# A minibinder against a cnidarian MOB kinase activator 2-like protein

The target is a MOB kinase activator 2-like protein from Cnidaria, with the sequence MDWLINSIGRGKTTNSRGKTVNEDAHKEKAQIMSRTLSCGLVANVTKDELQATVPVPTGVDNNEWLATNTLSFFKHIMLVYDSVSEYCTPQHCTAVSNGAHMNFTWVDEKGKKIRLSAPQYIELVVVNIEKLVTDENIFPTKYDMHFPANFVTIIKKIFRMLFHVLVHVYQSHCDHLEESNQLNFLNTIFIHFMYFQTEHGLLDSKEIQPLEDLIKSLCL

The starting design is a 92-residue minibinder: QDFDKKYRFSLVLNILISGIRSYLKGGDSEELKEVLKSYPSLLLKDSPGYEPFKKLAEAFIDSKDKDKKKIIEKLKKTDFKKFYRIAFIIDD

The binder's first helix lies along a site built from target helices and loops. At one end, binder F3 and Y7 meet a largely hydrophobic patch that includes target F185, I189 and H192. The middle crosses target W65, T68 and N69. At the other end, binder R21 and K25 form salt bridges with target E64, near the loop running from P140 to Y143.

All structures and binding effects here are predictions from modelled interfaces, not measurements. Each candidate is made from the incumbent, the best design so far, and compared with it. Mutations always refer to the binder.

## Y39T and P40L

In the second helix, Y39 rests against target T53, while P40 has no lasting contact. The pair is predicted to stabilize the complex, and this candidate becomes the incumbent. Neither new residue holds a target contact. Removing proline may steady the helix, but the two effects cannot be separated.

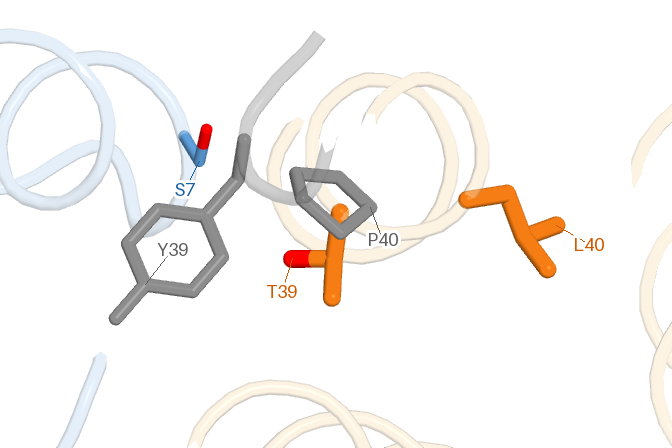
Y39T and P40L near target S7, with the old binder overlaid on the new pose, old side chains gray, new ones orange and target residues blue. Throughout, dashed lines are the polar contacts of just the one model drawn; the discussion ignores those that don't recur across predictions.

## K76L

K76, in the fourth helix, leans on target Y143 and hydrogen-bonds to it. With leucine, predicted affinity is essentially unchanged, and the incumbent stays. The contact disappears and the pose shifts, suggesting that this hydrogen bond is dispensable.

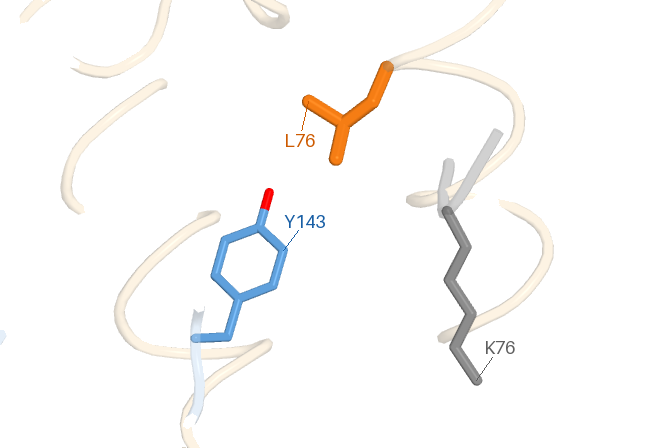
K76L beside target Y143, with the old binder overlaid on the new pose.

## V12M, S18G and G19V

In the first helix, S18 sits against target E64 and W65, G19 grazes target V60, and V12 has no regular partner. The candidate ranks far worse, and no reliable binding pose emerges. Glycine may loosen the helix, or the larger residues may crowd their surroundings.

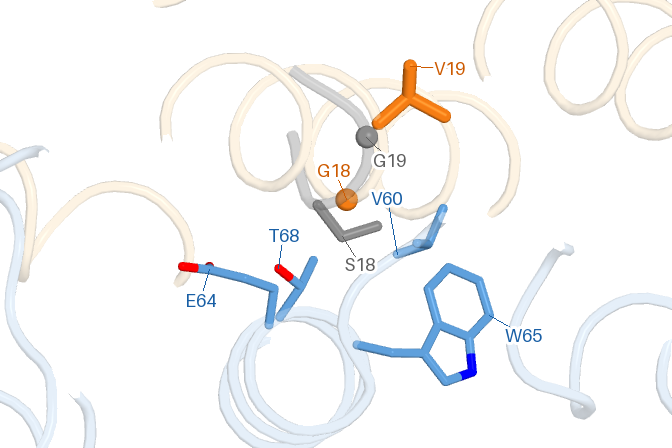
S18G and G19V with target V60, E64, W65 and T68.

## Y7I, L24K and Y84R

Y7 lies against target H76, T188, I189 and H192, hydrogen-bonding to the last. L24 touches target Y143, and Y84, in the fifth helix, touches target L71. The modelled interface deteriorates sharply. In a shifted pose, I7 meets target V45, F185 and T188 but neither histidine, K24 keeps its partner, and R84 has none. Losing tyrosine's reach and hydroxyl at position 7 is a plausible cause, though it is not isolated.

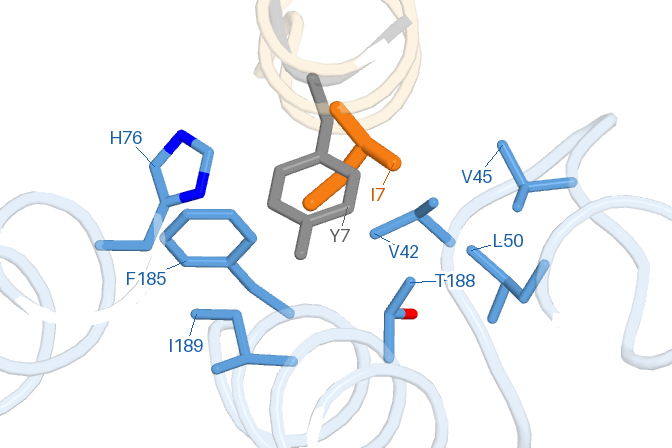
Y7I among target V42, V45, L50, H76, F185, T188 and I189.

## R21N and K25I

Both original residues form salt bridges with target E64. R21 also hydrogen-bonds to the backbone of target P140 and T141, while K25 lies along target Y143. The pair is predicted to weaken binding.

N21 now hydrogen-bonds to target Y143 and I25 touches target D61 and Y143, but neither carries a charge. As the pose shifts, binder K81 takes up bonds to target E64 and P140, which may partly compensate.

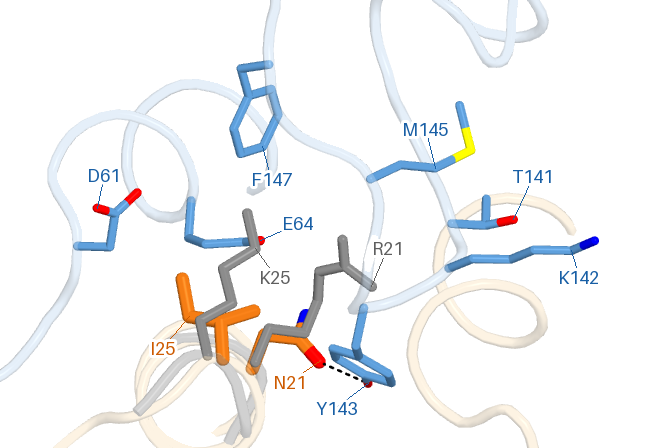
R21N and K25I with target D61, E64, T141 and Y143.

## D4W, G19L and R21F

D4 brushes target N44 and V45, G19 skims target V60, and R21 links target E64 to the P140 loop. Predicted affinity is much lower. W4 spreads over target A43, N44, N184, F185 and T188, but L19 finds no stable partner and the pose moves. F21 still touches target E64 without arginine's salt bridge or backbone bonds. Added hydrophobic contact apparently fails to offset the combined disruption.

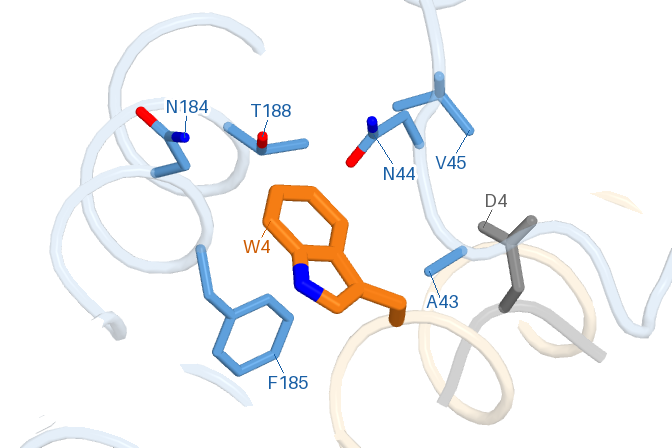
D4W against target A43, N44, V45, N184, F185 and T188.

## Y84Q

Y84 contacts target L71. The glutamine candidate ranks about level with the incumbent and is not kept. That contact goes, as does one between binder F88 and target K75, so both seem peripheral. This also argues against the loss of Y84 alone explaining the earlier Y7I, L24K and Y84R result.

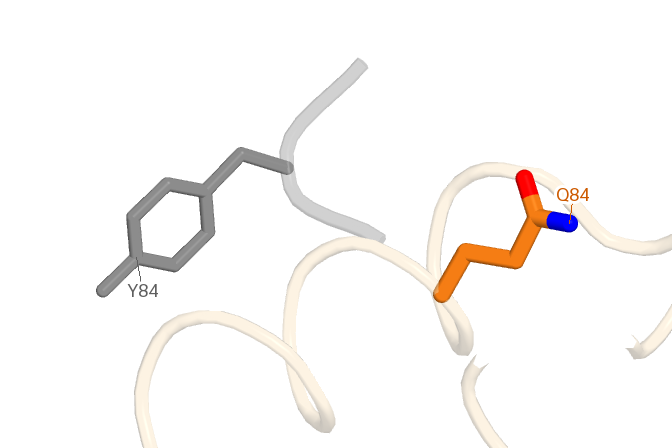
Y84Q, with the old binder overlaid on the new pose and no target residue close enough to draw.

## E34D

E34, in the second helix, has no persistent target contact. Shortening it leaves predicted affinity about the same, and the incumbent stands. The pose shifts, but D34 keeps the charge and stays off the interface, which probably explains the tolerance.

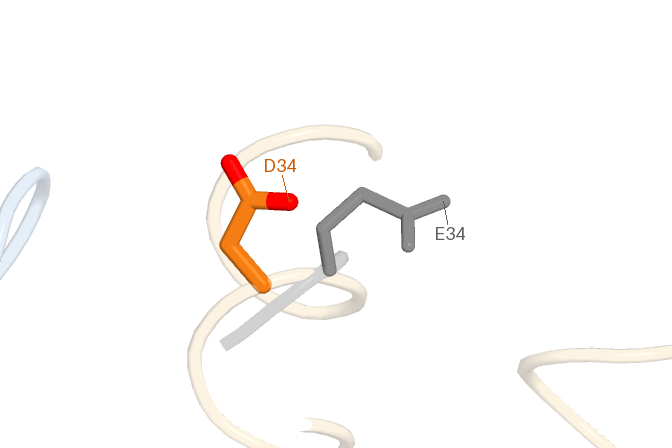
E34D, with no target residue near enough to show.

## K25P

K25 pairs with target E64 and rests on target Y143. Proline is predicted to destabilize the complex severely. Both contacts vanish. Proline also lacks the backbone NH used in helical hydrogen bonding, so distortion near the end of the first helix may add to the cost of the lost charge.

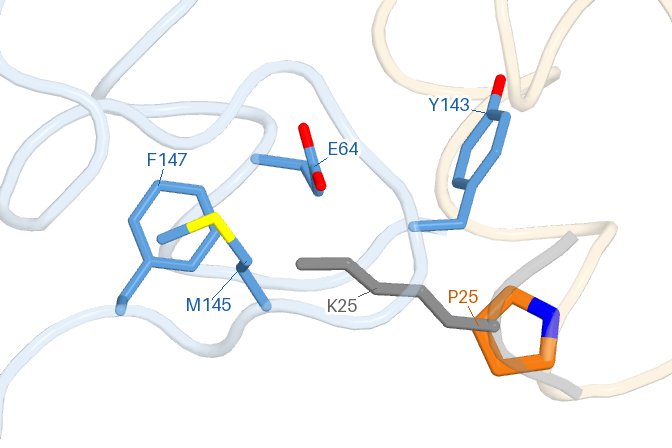
K25P with target E64, Y143, M145 and F147.

## E31D, S41K and K77D

E31, in the second helix, touches target T58, while S41 and K77 have no steady partners. The modelled interface improves, and all three mutations pass into the new incumbent. D31 contacts target G59, K41 and D77 remain unengaged, and binder R21 gains contact with target Y143. A subtle repositioning may help, but no single mutation can be credited.

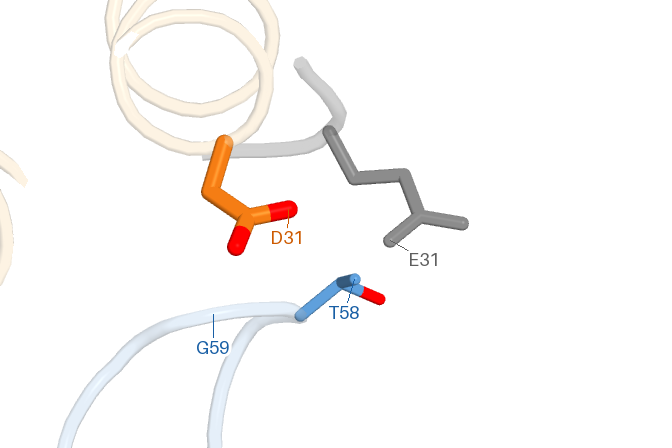
E31D beside target T58 and G59.

## R21L and K25A

R21 and K25 both pair with target E64 and flank target Y143, and R21 also bonds to the P140 loop backbone. This candidate is predicted to weaken binding greatly. In the altered pose, L21 touches only target E64 and A25 has no lasting contact. Both salt bridges are gone, as with R21N and K25I, but here no replacement appears, which may explain the larger penalty.

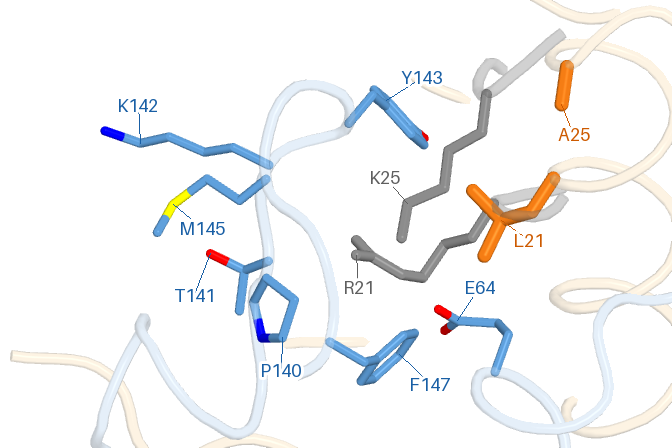
R21L and K25A with target E64 and loop residues including P140, T141 and Y143.

## V12A

V12 belongs to the first helix but makes no sustained target contact. With alanine, predicted affinity is higher, and the candidate becomes the incumbent. A12 has no partner either. Elsewhere, binder F88 gains target T68 and L71, D31 gains target T58, and I17 loses target T68. The benefit seems indirect: alanine is smaller and favors helices more than valine, which may let the binder settle differently.

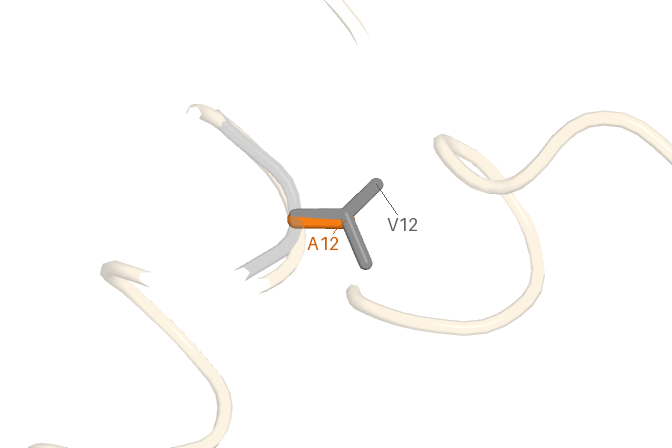
V12A, with no target residue within drawing range.

## S22T and D67K

S22 touches target V60 and hydrogen-bonds to the backbone of target D61, whereas D67 has no regular contact. The modelled interface is comparable, so neither mutation is kept. T22 preserves the hydrogen bond and fits more closely against target D61, while K67 stays unengaged. Either small hydroxyl residue seems to suit position 22.

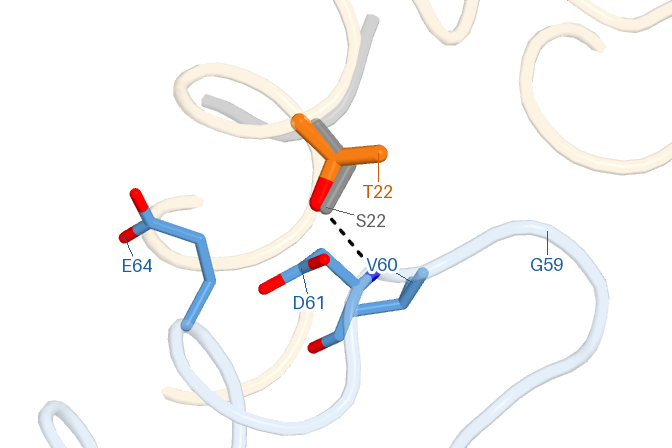
S22T with target G59, V60, D61 and E64.

## D2T and N14D

D2 has no settled partner, while N14 lies against target T68 and N69 and hydrogen-bonds to N69. The candidate ranks about the same, leaving the incumbent in place. T2 remains free, and D14 redirects its hydrogen bond to target S72. This polar patch appears to accept either arrangement.

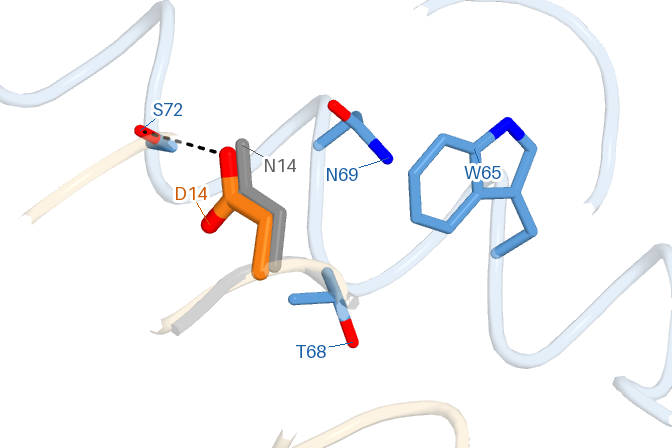
N14D with target W65, T68, N69 and S72.

## Y7H and F88H

Y7 spans target H76, F185, T188, I189 and H192, and the loop residue F88 covers target T68, L71 and S72. The pair is predicted to destabilize the complex markedly. H7 keeps the hydrogen bond to target H192 but otherwise touches only target T188, and H88 loses its contacts. The hydrogen bond alone seems insufficient without broad aromatic packing, though either mutation could dominate.

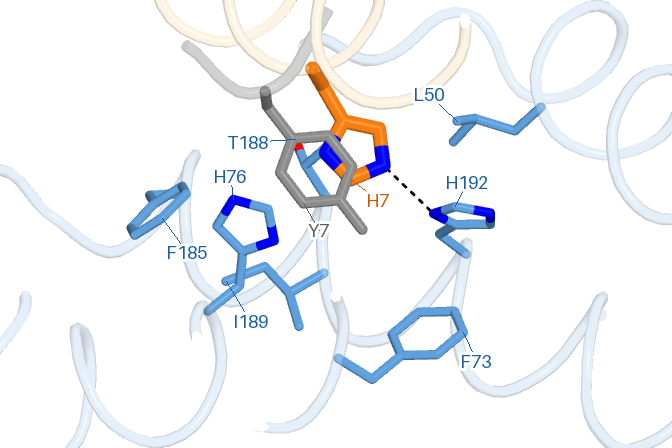
Y7H among target L50, F73, H76, F185, T188, I189 and H192.

## Y7R, S10Q and I17R

Y7 fills the patch around target I189 and H192. S10 only grazes target S72 and H76, and I17 lightly touches target T68. The candidate ranks far worse and yields no trustworthy pose. Placing a charge in a largely hydrophobic patch is a likely liability, although the other mutations may contribute.

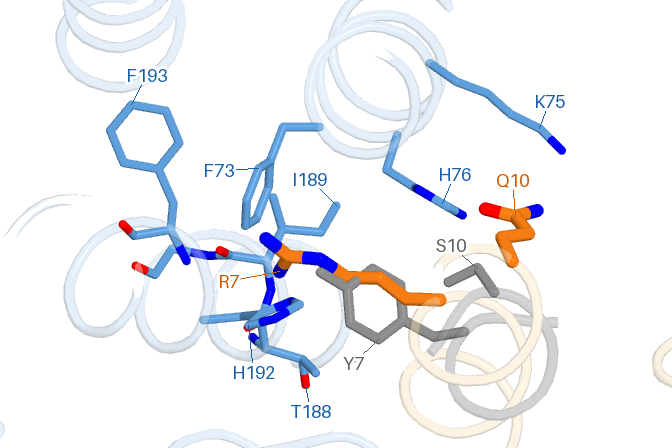
Y7R and S10Q overlaid on the earlier design's pose, near target H76, T188, I189 and H192.

## S10M, T39F and I90L

S10 skims target S72 and H76, while T39 and I90 lack steady contacts. Predicted affinity hardly changes, and the incumbent remains. M10 lies against both of serine's neighbors, F39 and L90 stay unengaged, and binder F88 loses target T68. The added contact at position 10 brings no evident net gain.

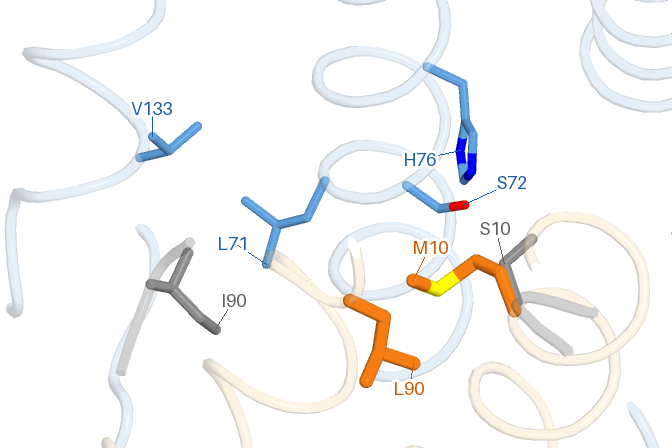
S10M and I90L with target L71, S72, H76 and V133.

## R21K

R21 pairs with target E64, touches target T141 and Y143, and bonds to the backbone of target P140 and T141. The lysine candidate ranks level with the incumbent and does not replace it. K21 loses target T141 but retains the salt bridge, the Y143 contact and the P140 bond. Given the N, F and L variants, a long, positively charged side chain appears to be what matters.

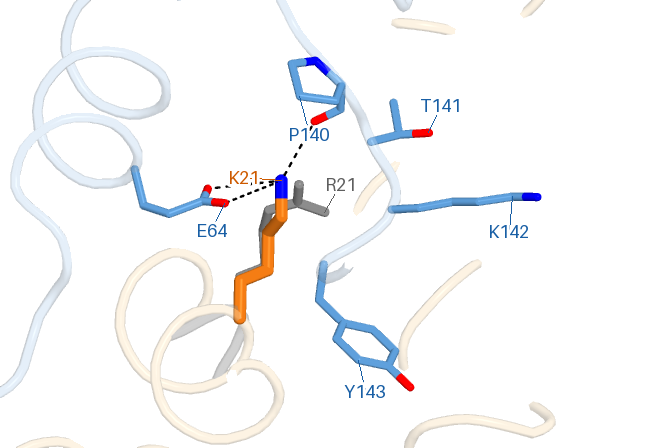
R21K with target E64, P140, T141, K142 and Y143.

## The final design

The best design overall carries V12A, E31D, Y39T, P40L, S41K and K77D: QDFDKKYRFSLALNILISGIRSYLKGGDSEDLKEVLKSTLKLLLKDSPGYEPFKKLAEAFIDSKDKDKKKIIEKLKDTDFKKFYRIAFIIDD

It ranks far better than the start, and its interface is predicted with confidence. Of the six mutated residues, only D31 steadily touches the target, so the predicted gains appear largely indirect.

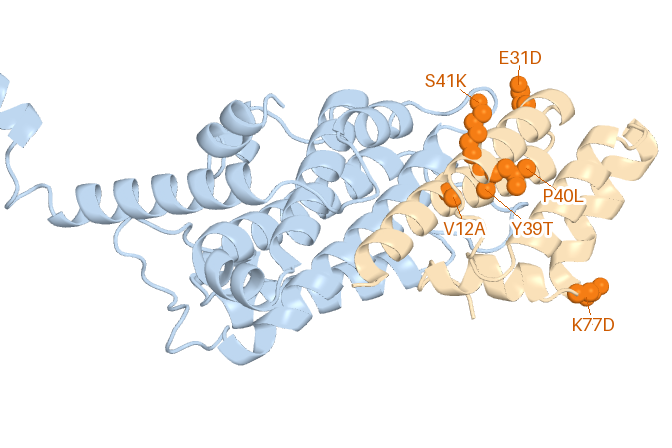
The final complex, with the target pale blue, the binder pale orange and side chains that differ from the start as orange spheres.

## What this target wants from a binder

The predictions favor a continuous first helix anchored at both ends. At binder position 7, they favor tyrosine, whose ring covers the patch around target F185 and I189 while its hydroxyl reaches target H192. Every replacement ranks far worse, although each comes with other mutations. At the other end, they favor positive side chains facing target E64: arginine or lysine at 21, which also bonds to the P140 backbone, and lysine at 25.

Between the anchors, the modelled interface accepts asparagine or aspartate at binder position 14 and serine or threonine at 22. Alanine is preferred to valine at 12. Small residues at 18 and 19 and phenylalanine at 88 are prudent to retain, though none is tested alone.

The predictions argue against proline at 25, removing the charges that face target E64, and smaller or charged residues at 7. Extra hydrophobic bulk at the margins shows no predicted benefit in the combinations tried, whereas changes just outside the interface are worth exploring.